The binder covers a helix and the neighbouring strand edge of a cysteine proteinase inhibitor from Quillaja saponaria. This surface mixes hydrophobic side chains with charged ones and offers exposed backbone for strand pairing. All structures and binding effects here are computed, not measured.

Target: MSSSCRTDSVEENFVRETKDVIEKQAVYAVQEYNKEKKSNLEFKRVVSSRQQEIPRILNITLEAKLGKDIKIYEAKLVKRGATFKLEAFKPVGEGSSGSGSLPGAMFFDIED

Starting binder, 89 residues: QDEELFPLNGNFQFEFEFEPDGTTALRVEAIDPDGTQIRYRVKIINDTGRVIPDFIITRRGRPIPLTRRLRRRILRRIRRHLRRLARIQ

Each variant is built on and compared with the incumbent, the best design so far. Residues belong to the binder unless marked as the target's.

## Variant 1

Substitutions p.Pro20Phe and p.Arg50His change two loop residues: Pro20 rests against target Arg45, while Arg50 has no lasting contact. The variant is predicted to be a severely compromised binder. It has no reliable pose, and the two effects cannot be separated here.

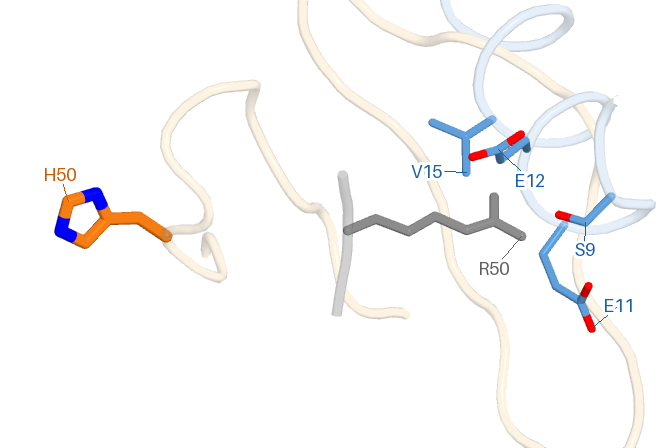
Substitution p.Arg50His on the earlier pose near target Glu11, Glu12 and Val15, with the old side chain gray, the new orange and the target blue. The close-ups each come from a single predicted structure, whose polar contacts are dashed; a bond that most other predictions lack is treated as absent in the text.

## Variant 2

Substitution p.Gly22Thr replaces a glycine grazing target Lys19, and p.His81Glu a helix residue hydrogen-bonded to target Gln51, Glu53 and Arg56. Here the pair sharply lowers predicted binding. No dependable pose emerges, though a carboxylate beside target Glu53 could be repelled.

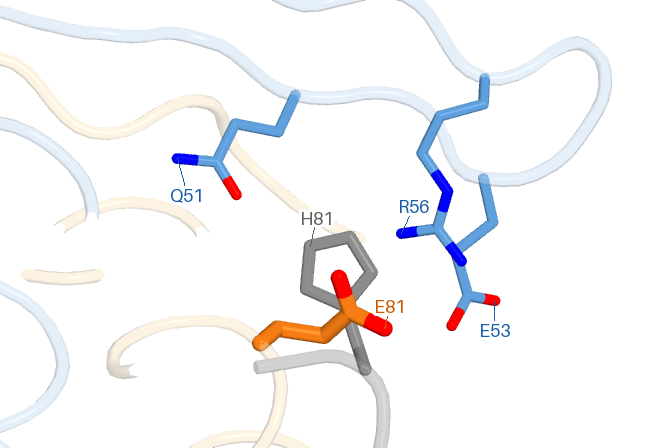
Substitution p.His81Glu on the earlier pose, with target Gln51, Glu53 and Arg56.

## Variant 3

Alone, p.Pro20Phe replaces the proline lying against target Arg45. The variant is expected to engage the target far less strongly than the incumbent. Its pose is uncertain, but this substitution suffices for the loss, perhaps because the loop accommodates an aromatic ring poorly.

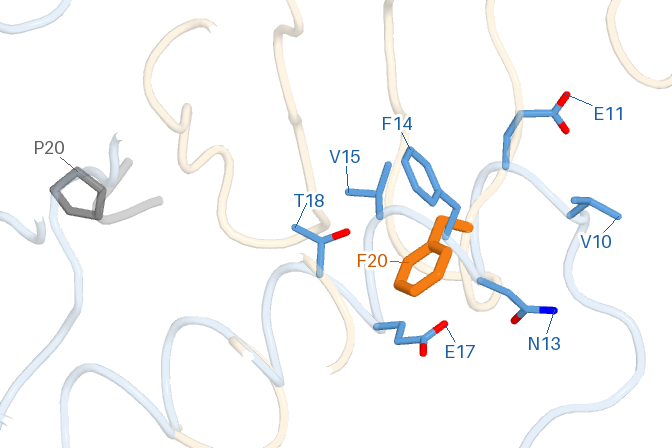
Substitution p.Pro20Phe on the earlier pose, with target Phe14, Val15 and Thr18.

## Variant 4

Substitution p.Pro20Ile alters the same contact with target Arg45, while p.Asp47Ala changes a loop residue with no regular partner. When both are introduced, predicted binding is greatly weakened. No pose is trustworthy, but a second hydrophobic replacement suggests that greasy bulk does not suit position 20.

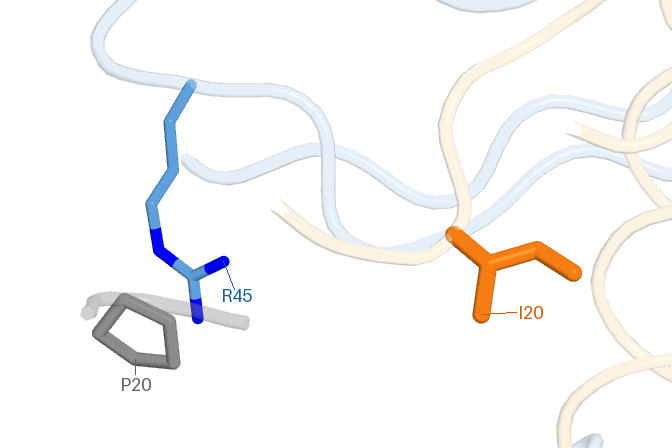
Substitution p.Pro20Ile on the earlier pose, with target Arg45.

## Variant 5

Substitutions p.Gln13Ile and p.Phe14Val fall in the first strand. Gln13 brushes target Gln51 and Gln52, while Phe14 pairs with target Gln51 through the backbone and leans on target Glu53. The variant is modelled as equivalent to the incumbent, which stays. Ile13 meets target Arg50 and Val14 keeps the pairing, probably because both β-branched residues suit a strand.

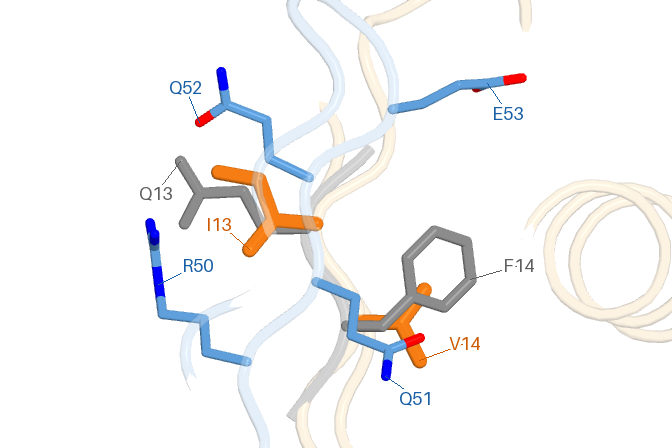
Substitutions p.Gln13Ile and p.Phe14Val, with target Arg50 through Glu53.

## Variant 6

Substitution p.Leu82Phe enlarges a helix residue that sits against target Phe14 and Thr18. Here it keeps predicted binding steady and is not adopted. The ring touches target Thr18 but not target Phe14, so the added bulk appears to buy nothing.

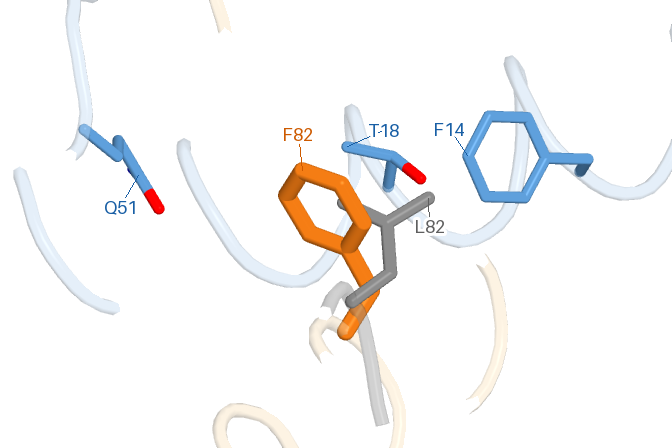
Substitution p.Leu82Phe, with target Phe14, Thr18 and Gln51.

## Variant 7

Substitutions p.Phe18Trp and p.Gln89Tyr come together. Phe18 nestles among target Lys19, Ile22, Val46 and Val47, and Gln89 skims target Tyr28. The variant is predicted to engage the target less strongly than the incumbent. With no credible pose, crowding by tryptophan between the target's helix and strand is only a guess.

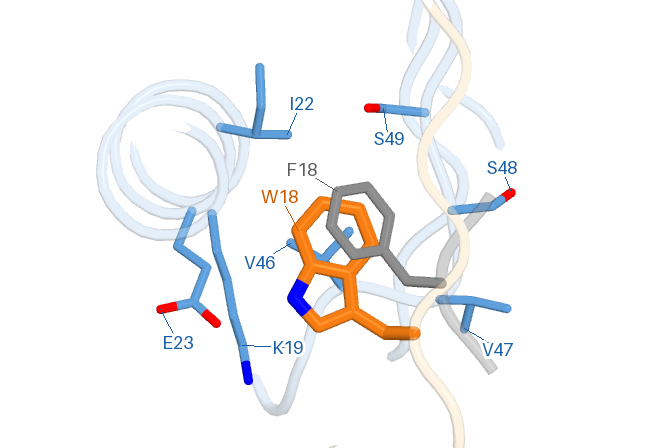
Substitution p.Phe18Trp, with target Lys19, Ile22, Val46 and Val47.

## Variant 8

Substitution p.Phe16Ser removes a ring lying on target Thr18, Ile22 and Gln51, and p.Ile44Phe enlarges a contact with target Val15. When both are introduced, computed binding is weakened. The pose is unresolved, but serine presumably leaves hydrophobic surface uncovered.

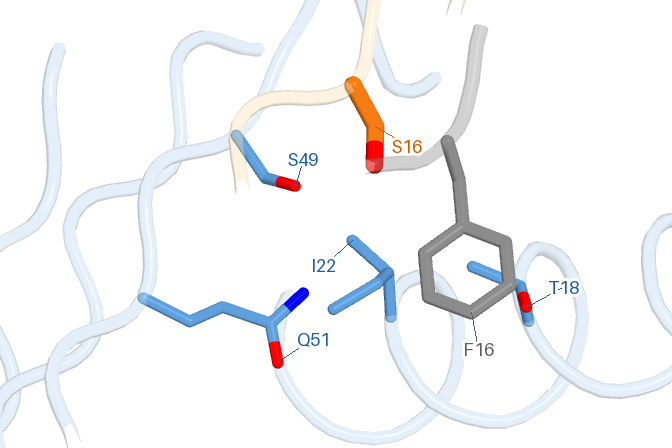
Substitution p.Phe16Ser, with target Thr18, Ile22, Ser49 and Gln51.

## Variant 9

Substitution p.Pro20Glu puts an acid in place of the proline against target Arg45. The variant behaves as an improved binder in prediction and becomes the incumbent. Glu20 keeps that contact and adds a salt bridge to it. Charge complementarity likely supplies what phenylalanine and isoleucine cannot.

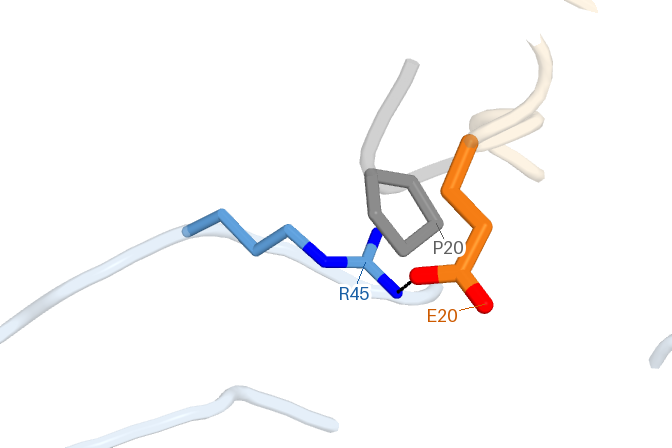
Substitution p.Pro20Glu, with target Arg45.

## Variant 10

Substitution p.Asn11Gly strips a strand residue that touches target Ile54 and hydrogen-bonds to its backbone. Here it lowers predicted binding steeply. Gly11 holds no stable contact and the binder shifts, suggesting that the side chain anchors this end of the strand. Glycine's flexibility may also loosen it.

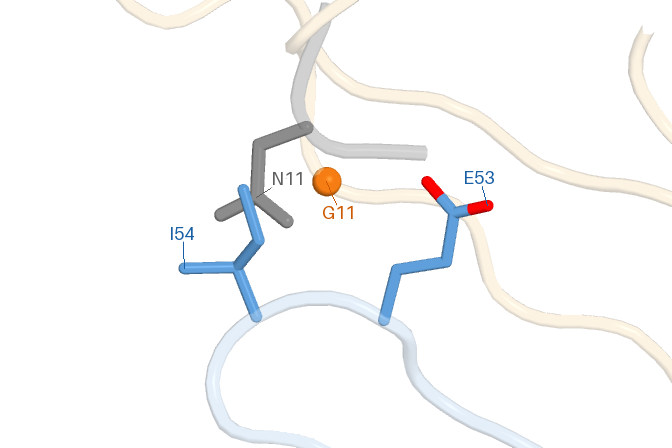
Substitution p.Asn11Gly, with target Glu53 and Ile54.

## Variant 11

Substitutions p.Asn11Tyr and p.Thr24Trp put large aromatics in place of the contacts with target Ile54 and Val15, respectively. The variant is expected to engage the target much less strongly than the incumbent. No convincing pose forms, and either ring could be responsible.

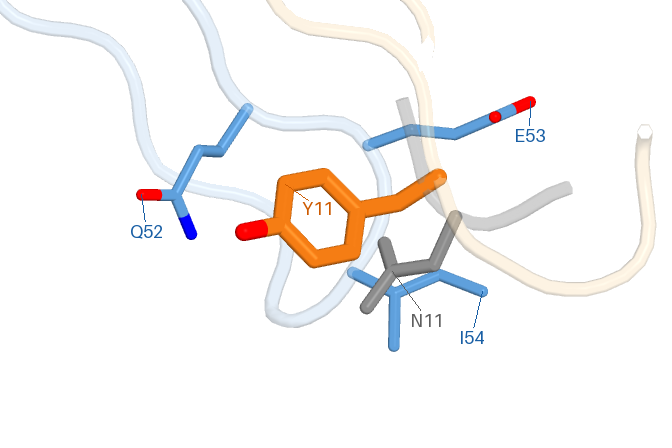
Substitution p.Asn11Tyr, with target Gln52, Glu53 and Ile54.

## Variant 12

Substitution p.Glu20Lys reverses the charge paired with target Arg45, and p.Ile78Gln makes a helix contact with target Phe14 polar. When both are introduced, modelled binding is greatly weakened. The pose is unreliable, but charge repulsion and lost hydrophobic packing are both plausible causes.

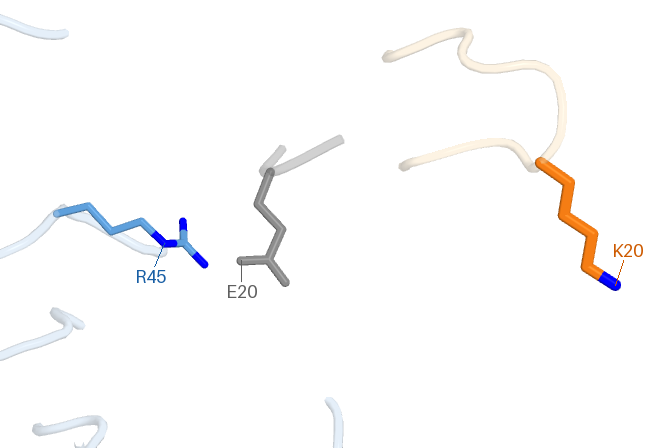
Substitution p.Glu20Lys on the earlier pose, with target Arg45.

## Variant 13

Substitutions p.Arg79Ile and p.Leu85Phe alter the helix. Arg79 lies on target Phe14 and forms a salt bridge with target Glu17. Leu85 touches target Val21, Arg56 and Leu58, and its backbone bonds to target Gln25.

The variant is predicted to be a compromised binder. In a shifted pose, Ile79 meets target Val10, Glu11 and Phe14, while Phe85 moves to target Gln51 and Phe84. The lost salt bridge and the displaced helix contacts may both contribute.

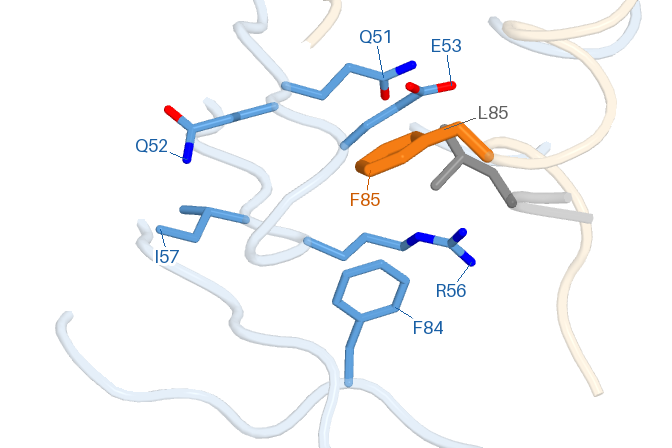
Substitution p.Leu85Phe, with the old binder laid onto the new pose beside target Gln51, Arg56 and Phe84.

## Variant 14

Substitution p.Asn11Tyr again replaces the hydrogen-bonding partner of target Ile54, now with p.Val28Phe at a strand position lacking persistent contact. Here the pair lowers predicted binding. Phe28 finds no partner, and Tyr11 leans on target Ile54 without the hydrogen bond. That bond may matter, as glycine also lacks it.

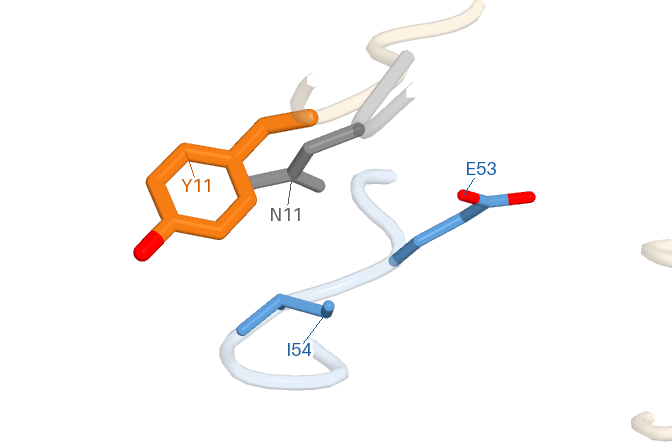
Substitution p.Asn11Tyr, with target Glu53 and Ile54.

## Variant 15

Substitution p.Phe18Glu removes the ring among target Lys19, Ile22 and Val46, from a residue backbone-paired with target Val47. Substitution p.Ile88Leu reshapes a tail contact with target Phe84. The variant is predicted to engage the target more strongly than the incumbent and replaces it.

Glu18 has no lasting contact, while Leu88 lies against target Gln25, Tyr28 and Phe84 and forms a backbone hydrogen bond with the last. The first strand slides by two residues: Phe12 now pairs with target Gln51, and Asn11 leaves target Ile54. The new register or the better-seated tail could explain the gain, and neither substitution is tested alone.

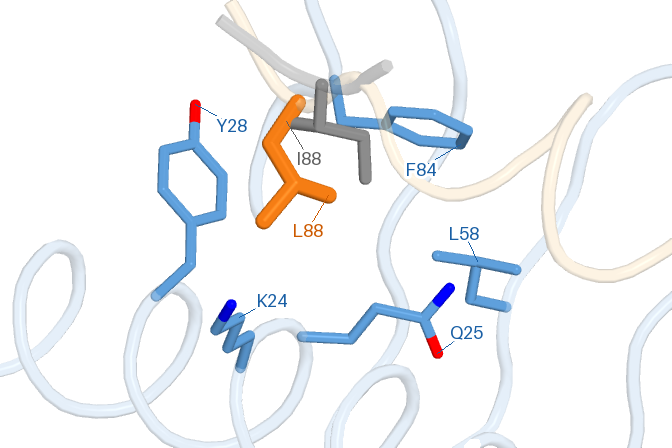
Substitution p.Ile88Leu, with target Gln25, Tyr28 and Phe84.

## Variant 16

Substitutions p.Leu75Phe and p.Leu85Phe enlarge helix leucines, the first touching target Phe14 and the second target Arg56 and Leu58. When both are introduced, predicted binding is severely weakened. Phe75 spreads onto target Val10 and Glu11, and Phe85 onto target Gln51 through Glu53. However, the pose shifts, and Phe16 and Ile44 lose contacts with the target's helix. The rings may be wedging the surfaces apart.

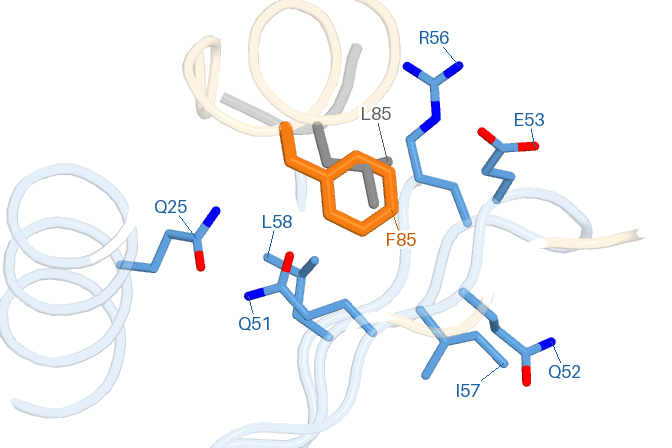
Substitution p.Leu85Phe, with target Gln51, Glu53, Arg56 and Leu58.

## Variant 17

Substitution p.Phe14Gln replaces the ring that now covers target Thr18, Ile22 and Gln51, while p.Arg83Glu reverses a charge with no fixed partner. The variant is modelled as a badly compromised binder and lacks a reliable pose. Position 14 accepted valine in the old register, but it now occupies Phe16's former site, where a polar residue also accompanied a loss.

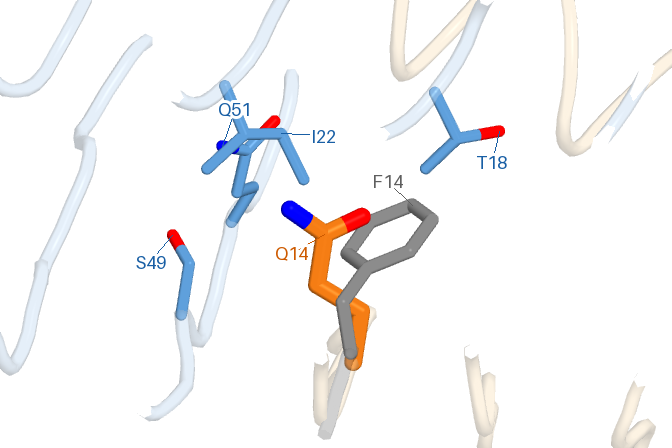
Substitution p.Phe14Gln on the earlier pose, with target Thr18, Ile22, Ser49 and Gln51.

## Variant 18

Substitution p.Asn11Gln lengthens a side chain now resting on target Gln52, and p.Glu17Val changes a strand residue without a consistent contact. Here the pair raises predicted binding and is adopted. Gln11 hydrogen-bonds to target Arg50 and Gln52, probably helped by its longer reach. Val17 still has no partner but may stabilize the strand, so the credit cannot be assigned.

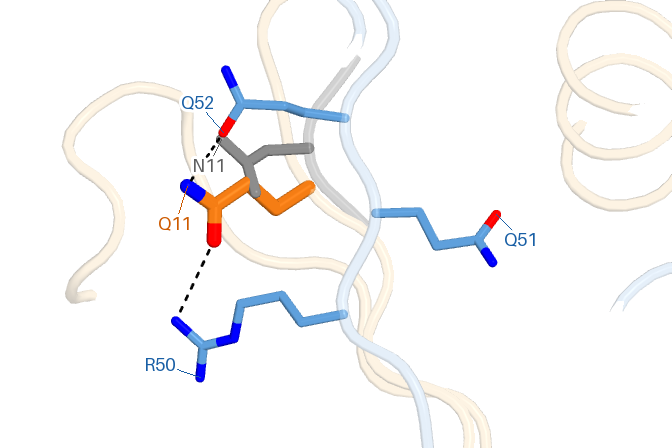
Substitution p.Asn11Gln, with target Arg50, Gln51 and Gln52.

## What the target wants

The best design comes from variant 18 and carries p.Asn11Gln, p.Glu17Val, p.Phe18Glu, p.Pro20Glu and p.Ile88Leu. It has a confidently modelled interface and is predicted to bind far better than the start.

Final binder: QDEELFPLNGQFQFEFVEEEDGTTALRVEAIDPDGTQIRYRVKIINDTGRVIPDFIITRRGRPIPLTRRLRRRILRRIRRHLRRLARLQ

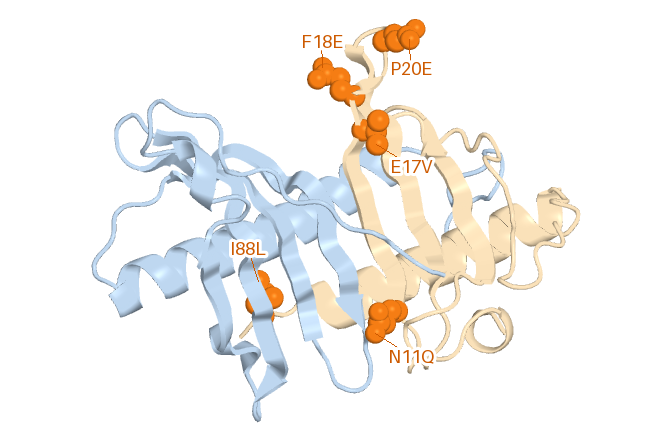
The final complex, with the target pale blue, the binder pale orange and the substituted side chains as orange spheres.

The predictions favor a strand whose residues 12, 14 and 16 pair with target Gln51, Ser49 and Val47. Phe14 and Phe16 cover the hydrophobic patch around target Thr18 and Ile22, while a hydrogen-bonding amide at 11 reaches target Arg50 and Gln52. An acid at 20 helps in the original register, although its salt bridge to target Arg45 is absent from the final pose.

Elsewhere, they favor keeping the aliphatic Leu26, Ile44, Leu75 and Ile78 around target Phe14, with leucines at 85 and 88 by target Leu58 and Phe84, respectively. Arg71, Arg77, Arg79 and Arg84 complement target Glu11, Glu17 and Glu53, and His81 hydrogen-bonds to target Gln51 and Glu53.

The predictions argue against glycine at 11 and phenylalanine at 20. On evidence from paired substitutions only, they also disfavor polar residues over the hydrophobic patch, like charges facing each other, and aromatic bulk at 11 or 85.